The target was a UPF0033 domain-containing protein from Catenovulum, of which the sequence used here may represent a single domain. Its binding site was mostly helical, with hydrophobic and aromatic side chains lying among charged ones. The binder was a nanobody, numbered sequentially along its chain, as was the target, rather than by an antibody scheme. All structures and all shifts in binding were computed, and none was measured experimentally.

Target sequence: MEIDQFIDAVGLACPMPILKFKQNTKTLATGSIVKVTTSDPDSVNDFNAYSKHKGYRIIDRSVGSNLFEFIIQI

Starting nanobody: QVQLVESGGGLAQAGGSLRLSCAASGRGFREYLFAWFRQPPGKEREFVAAGTTSIFPAYYADSVKGRFTISRDNAKNTVYLQMNSLKPEDTAVYYCAADNLDSNDPSEPDLYWGQGTQVTVSS

In silico complex, binder last:
């Protein structure tokens, strides 16, 4: 899996991971693959809802103890 | 582009209430996520609340949960922060902030910011 961008949002309370994701992906081409790491469990619902709203595809999701990872194609 | 102007700050007693307003001008008010931040004296700006959208629920910092309520009036293009049970540690400059969730324009700032309104809570 080629990751075009890694975004570290660990330690950020929702909705800040979404804002950081948006800021860091503004210049990426459509179809780019982005890996996001978060620590707030509310981020799971936020990324699901935001991705649906924007038409992005969540390729993979990993749920650990206070560590959440998303691979998203924009 | 959006411009944000806060109002409603001032002096309050501990246990009192204030309501801050953030008047938004510009296009697309309904498309924006609104948030309140505050900067206590000598400290870094910290998150307080983010407003309800069709996408996200309202979020609050732990220090204000149950005491502060964010709301919006789309007809008036205004966002509110109702602050109840005020404490001296709520003393800060309060800033309204906004992001257009539908825009990916790299020329836009990460957040649009207001100029701030001072809230002072005495014991």
């Amino acid at each position: 899996m080629e990751i075009d961008q890694f975004i570290d949002a660990v330690g950020l309370a929702c909705p800040m991971p979404i804002l950081k994701f948006k800021q860091n992906t503004k210049t990426l081409a459509t179809g780019s693959i982005v890996k996001v790491t978060t620590s707030d469990p509310d981020s799971v619902n936020d990324f699901n809802a935001y991705s649906k709203h924007k038409g992005y595809r969540i390729i993979d999701r990993s749920v650990g103890s206070n560590l959440f990872e998303f691979i998203i194609q924009i | 582009q959006v411009q944000l102007v806060e109002s409603g700050g001032g002096l309050a007693q501990a246990g009192g209430s204030l309501r801050l307003s953030c008047a938004a001008s510009g296009r697309g008010f309904r498309e924006y996520l609104f948030a309140w931040f505050r900067q206590p004296p000598g400290k870094e700006r910290e998150f307080v609340a983010a407003g309800t959208t069709s996408i996200f629920p309202a979020y609050y910092a732990d220090s204000v949960k149950g005491r502060f309520t964010i709301s919006r009036d789309n007809a008036k293009n205004t966002v509110y922060l109702q602050m109840n049970s005020l404490k001296p540690e709520d003393t800060a400059v309060y800033y309204c902030a906004a992001d257009n969730l539908d825009s990916n324009d790299p020329s836009e700032p990460d957040l649009y910011w207001g100029q701030g309104t001072q809230v002072t809570v005495s014991s």

In the starting model, the nanobody's framework residues Phe37 and Phe47 lay against target Met16. CDR2 covered target Cys14, Pro15 and Ile18, along with a helix running from Asp42 to His53. CDR3 made largely polar contacts, notably with the target's Lys22, Lys26 and Lys54. Each variant was built from, and compared with, the highest-ranking design up to that point, called the template.

The first variant, Glu108→Asp in CDR3, ranked level with the starting design and was not retained. Both residues hydrogen-bonded to target Lys26 through the backbone, an interaction that need not depend on the length of the acidic side chain.

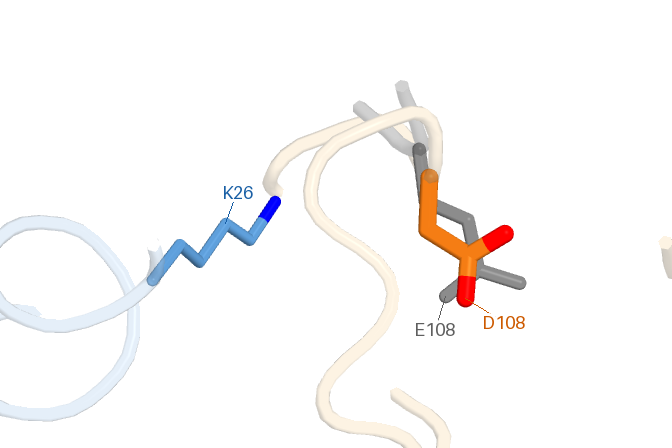
Glu108→Asp beside target Lys26, with the old side chain in gray, the new one in orange and target residues in blue. Only one of the repeated predictions is pictured each time, with dashes for its possible hydrogen bonds; only those that persist from model to model count as bonds in the text.

Combining Tyr59→Thr in CDR2 with Asp99→Phe in CDR3 gave a predicted loss. Tyr59 had rested against target Cys14, Pro15, Asp42 and Asp46 and hydrogen-bonded to Asp46, whereas the small threonine only grazed Cys14. Phe99 gave up a salt bridge to target Lys22 for nonpolar contact with Pro15, Met16 and Leu19, while the binder's Asp110 took over the pairing with Lys22. Either change could have been responsible, and both were dropped.

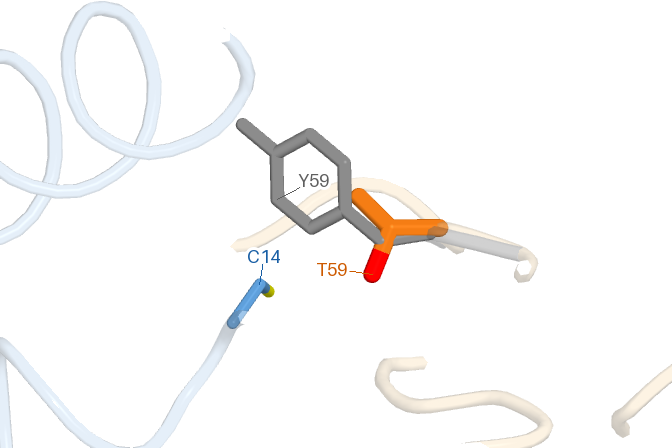
Tyr59→Thr near target Cys14, with the old binder superimposed on the new pose.

With Ile55→Pro in CDR2, computed binding went down. Isoleucine had spanned target Ala49 and His53, but proline reached only Ala49, and the binder's Tyr59 lost touch with target Asp42. The compact ring probably covered less of the helix and may also have constrained the loop. Ile55 was kept.

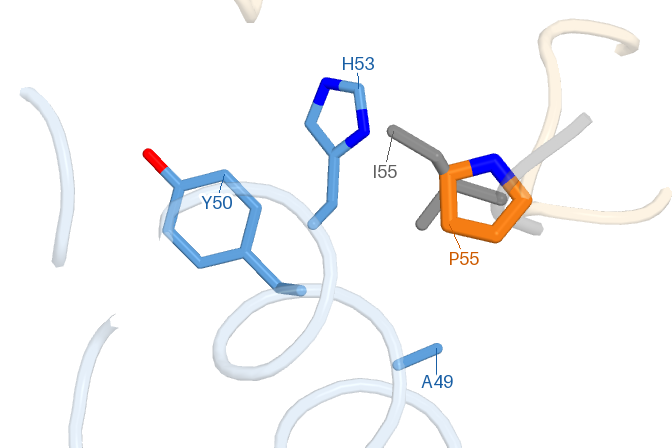
Ile55→Pro with target Ala49, Tyr50 and His53.

The CDR3 change Leu101→Tyr was inferior by the score and was discarded. The backbone hydrogen bond at this position moved from target Lys54 to Tyr50, and the new ring lay against Tyr50 and His53. However, the binder's Leu33, Phe37 and Ile55 parted from target Leu19, Met16 and Ala49, respectively. Accommodating the larger side chain appeared to cost hydrophobic contact elsewhere.

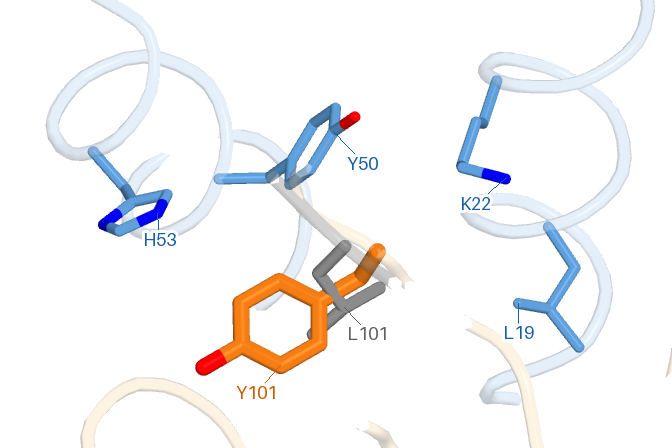
Leu101→Tyr among target Leu19, Lys22, Tyr50 and His53.

Asp99→Thr and Pro109→Met, made together in CDR3, produced a predicted gain. Thr99 replaced the salt bridge to target Lys22 with a hydrogen bond and close packing. Where proline had only brushed target Lys26, Met109 lay against both Lys22 and Lys26, a plausible fit because a lysine's charge sits at the end of a hydrocarbon stem. Binder residues 101, 103 and 104 formed new hydrogen bonds around target His53 and Lys54, while Leu33 in CDR1 lost its contacts with target Pro15 and Leu19. The variant did not separate the two changes, and it became the template.

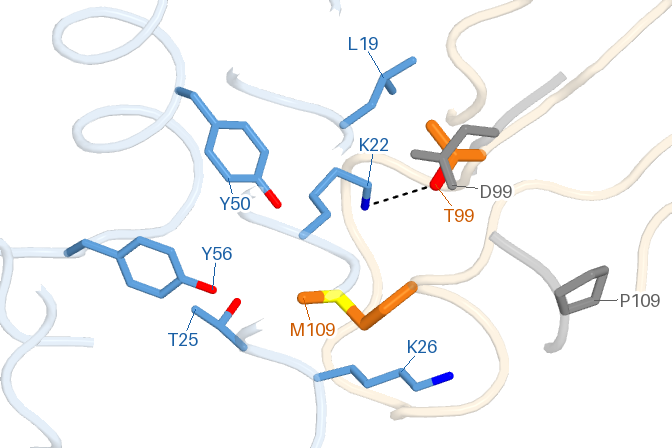
Asp99→Thr and Pro109→Met with target Leu19, Lys22, Thr25, Lys26, Tyr50 and Tyr56.

On this template, Asn104→Asp in CDR3 was predicted to destabilize the complex greatly. A hydrogen bond to target Lys54 became a salt bridge, which might seem favorable, but the binder's Thr99 lost its hydrogen bond to target Lys22, and Phe37 and Tyr59 lost contact with target Met16 and Asp42. The ion pair apparently did not offset these wider shifts, and asparagine stayed.

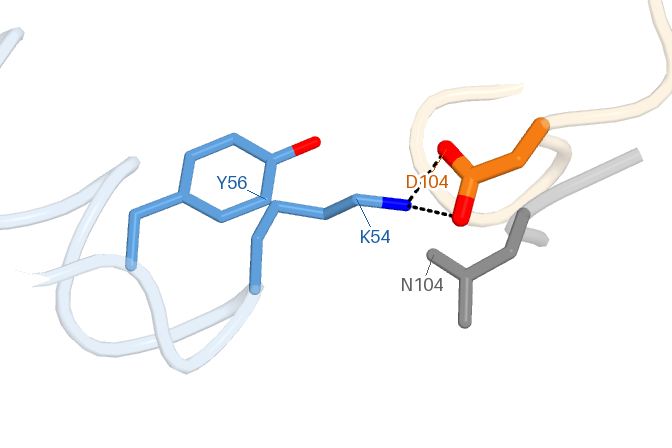
Asn104→Asp with target Lys54 and Tyr56.

The CDR2 pair Ala50→Pro and Ile55→Val ranked far lower and was set aside. In the template, Ala50 touched target Pro15 and Ile55 covered target Ala49 and His53. The variant could not be placed reliably on the target, so its contacts offered no explanation. Proline may have distorted the backbone, or valine may have been too short.

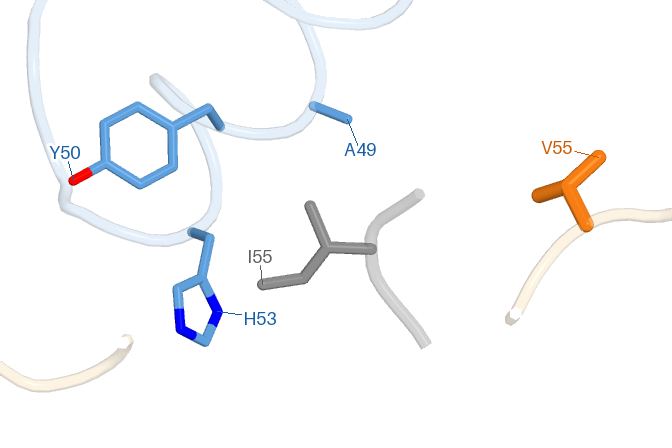
Ile55→Val near target Ala49, Tyr50 and His53, with the variant superimposed on the earlier design's pose.

A large predicted loss followed Tyr59→Glu with Asp110→Leu, so the template stood. No dependable binding arrangement emerged. The changes removed both the CDR2 aromatic ring and the salt bridge that Asp110 in CDR3 now made with target Lys26. Glutamate could also have been repelled by target Asp42 and Asp46, although this remained an inference.

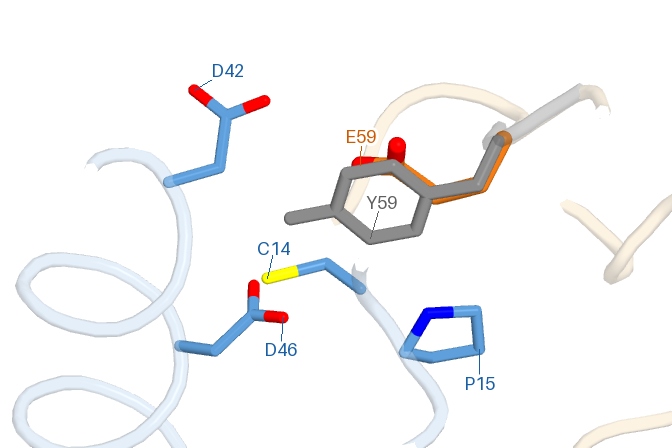
Tyr59→Glu near target Cys14, Pro15, Asp42 and Asp46, with the variant superimposed on the earlier design's pose.

For Tyr59→Met with Asp102→Leu, computed binding fell steeply, and neither was adopted. The position of this variant was likewise uncertain. In the template, Asp102 in CDR3 hydrogen-bonded to target His53 and, through the backbone, to Lys54. Leucine could not reproduce the side-chain bond, nor methionine the bond from Tyr59 to target Asp46, but their separate costs were unknown.

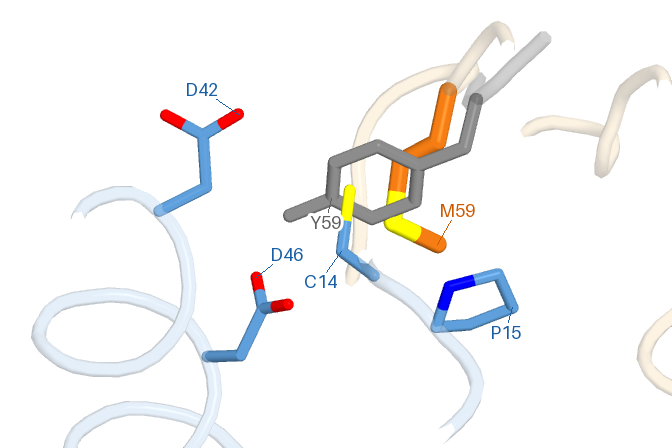
Tyr59→Met with target Cys14, Pro15, Asp42 and Asp46.

Glu108→Gly was far inferior by the score and was not kept. Glutamate had made only glancing contact with target Lys22, and glycine gained a backbone hydrogen bond to target Lys26. Elsewhere, the binder's Tyr59, Thr99 and Leu101 lost interactions with target Asp42, Lys22 and His53, respectively. Losing a negative charge near the lysines, or loosening the loop, might have accounted for this.

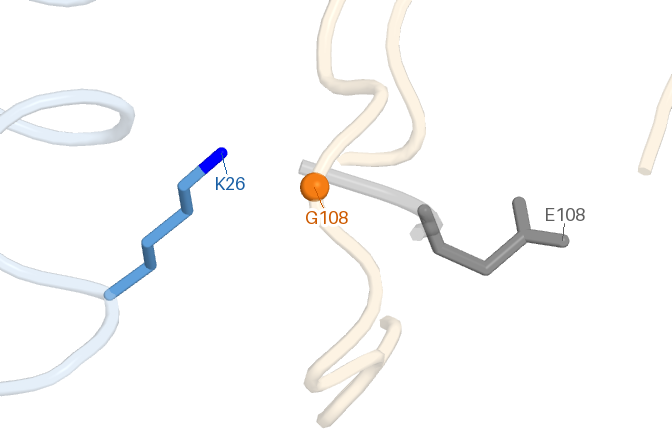
Glu108→Gly beside target Lys26, with the old binder superimposed on the new pose.

Glu108→Asp, now made alongside Thr99 and Met109, ranked higher and became the template. Like glutamate, aspartate scarcely met target Lys22, but the binder's Leu111 gained contact with target Leu19. The benefit was therefore probably indirect, through the way CDR3 settled. Since the same change had been neutral in the starting design, its value seemed to depend on its neighbors.

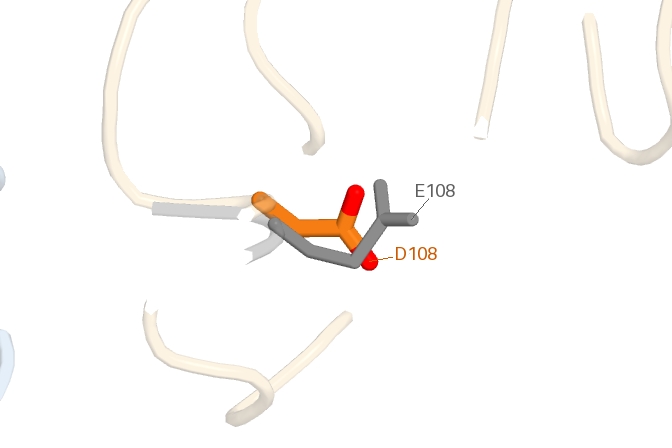
Close-up of Glu108→Asp, with no target residue near enough to be drawn.

Repeating Asn104→Asp on the Asp108 template left computed binding essentially unchanged. The hydrogen bond to target Lys54 again became a salt bridge, this time without disturbing other contacts. The ion pair had thus brought no predicted benefit in either setting, perhaps because charged groups are costly to withdraw from water. Asn104 remained.

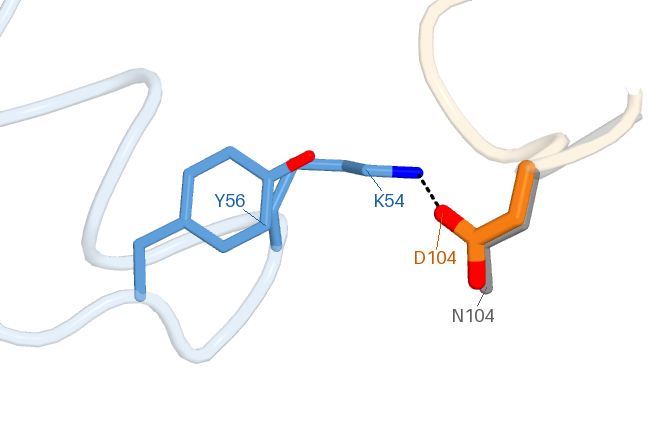
Asn104→Asp on the Asp108 template, with target Lys54 and Tyr56.

Asp102→Glu was predicted to destabilize the complex severely and was rejected. Glutamate preserved the hydrogen bonds to target His53 and Lys54 and added packing against His53. Despite some new CDR3 contacts, the binder's Phe47, Tyr59 and Thr99 lost packing against target Met16, Asp42 and Lys22, respectively. Holding the same partners with a longer side chain may have displaced the rest of the binder.

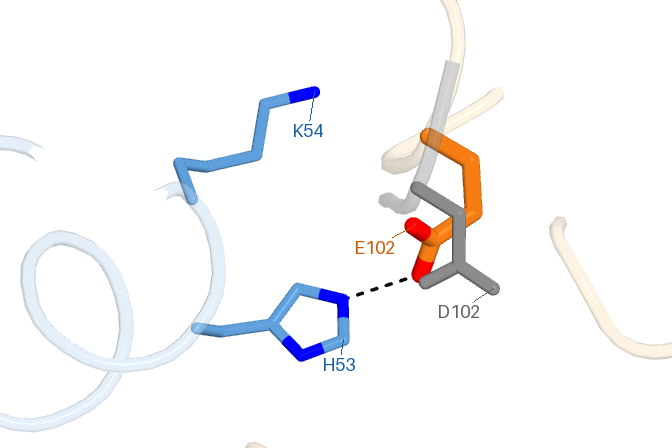
Asp102→Glu with target His53 and Lys54.

Ser107→Gly in CDR3 made no appreciable difference to the ranking. Neither residue engaged the target consistently, and no other contact changed, which suggested that the serine hydroxyl contributed little. The template was left as it was.

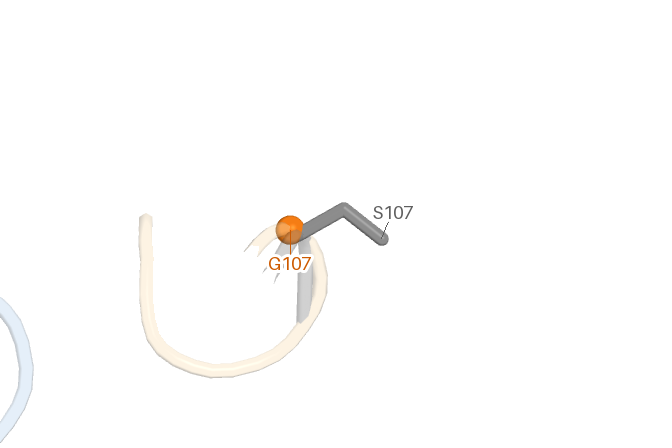
Close-up of Ser107→Gly, with no target residue near enough to be drawn.

Together, Asn104→Asp and Ser107→Gly gave a predicted loss, although each had been neutral alone on this template. Asp104 formed its salt bridge to target Lys54 and Gly107 stayed clear of the target, but the binder's Phe47 and Asp110 lost packing against target Met16 and Lys26. A more flexible loop may have tolerated the added charge less well. The pair was not carried forward.

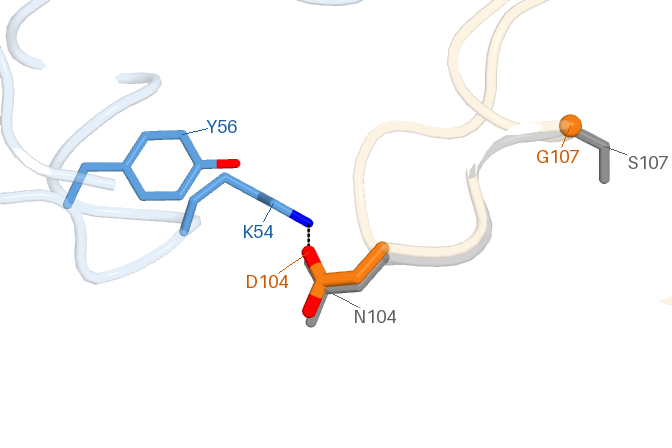
Asn104→Asp and Ser107→Gly, with target Lys54 and Tyr56.

The single change Tyr59→Asn ranked far lower, and tyrosine was retained. Asparagine hydrogen-bonded to the backbone of target Cys14, but gave up the ring's packing across Cys14, Pro15, Asp42 and Asp46, as well as the hydrogen bond to Asp46. The binder's Leu101 also lost its backbone bond to target His53. By isolating position 59, this variant suggested that a small polar group could not replace the ring and its hydroxyl.

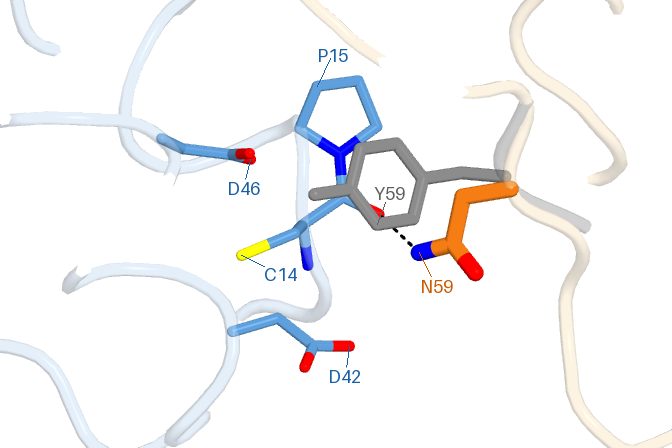
Tyr59→Asn with target Cys14, Pro15, Asp42 and Asp46.

Computed binding dropped sharply with Pro57→Glu and Tyr59→Ala in CDR2, and both were abandoned. Pro57 had lightly touched target Asp46, while glutamate made no lasting contact, and Ala59 merely skimmed target Cys14 and Pro15. In CDR3, Leu101 and Leu111 lost their interactions with target His53 and Leu19. Removing the tyrosine was a likely cause, though a contribution from Glu57 could not be excluded.

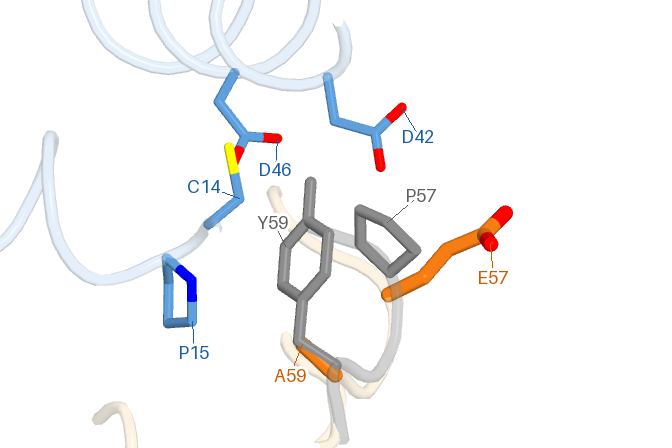
Tyr59→Ala and Pro57→Glu, with target Cys14, Pro15, Asp42 and Asp46.

Met109→Pro, which restored the starting residue, caused a large predicted loss. Packing against target Lys22 and Lys26 dwindled to a faint touch on Lys26. The binder's Thr99 no longer lay against Lys22, and the backbone bond from Leu101 returned from target His53 to Lys54. This supported a contribution from methionine in its own right, and Met109 was kept, while the separate value of Thr99 remained untested.

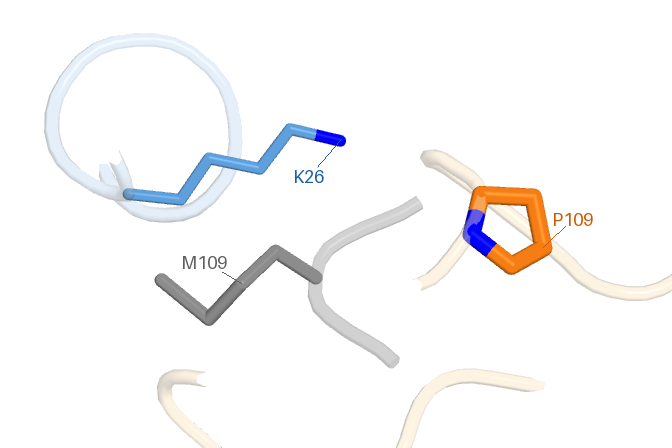
Met109→Pro beside target Lys26, with the old binder superimposed on the new pose.

The best design overall carried Asp99→Thr, Glu108→Asp and Pro109→Met, all in CDR3. It ranked far above the starting nanobody, and its interface was predicted with confidence.

Final nanobody: QVQLVESGGGLAQAGGSLRLSCAASGRGFREYLFAWFRQPPGKEREFVAAGTTSIFPAYYADSVKGRFTISRDNAKNTVYLQMNSLKPEDTAVYYCAATNLDSNDPSDMDLYWGQGTQVTVSS

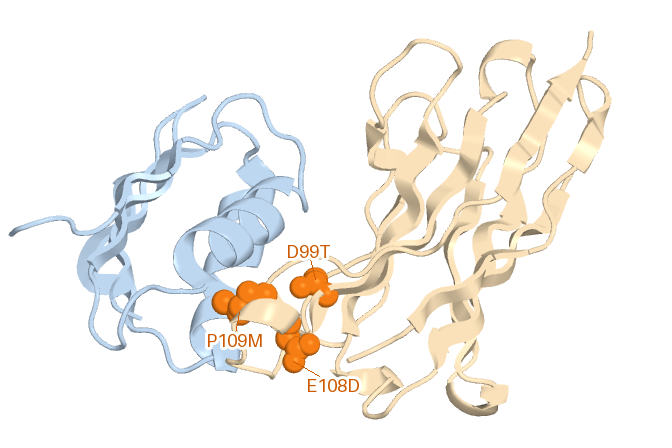
The final complex, with the target in pale blue, the binder in pale orange and the side chains that differ from the start as orange spheres.

Taken together, the predictions favored a binder that covered the target's nonpolar surfaces and met its polar groups with side chains of suitable length. In CDR2, this meant tyrosine at position 59, spanning target Cys14, Pro15, Asp42 and Asp46, and a hydrophobic residue at 55 long enough to reach both target Ala49 and His53. The binder's Phe37 and Phe47 against target Met16, and Phe56 against target Ile18, Asp46 and Tyr50, completed this surface, although they were never varied.

In CDR3, the predictions favored a long, flexible, nonpolar side chain at 109, lying along target Lys22 and Lys26, accompanied by Thr99 at Lys22 and Asp110 at Lys26. Short polar residues, Asp102 and Asn104, suited target His53 and Lys54, and aspartate was preferred at 108 once Thr99 and Met109 were present. The predictions argued against replacing Tyr59, placing proline at 55 or 109, enlarging 101 to tyrosine, lengthening 102 or putting glycine at 108. An added salt bridge or local contact was not enough for a predicted gain, especially when packing elsewhere in the interface was lost.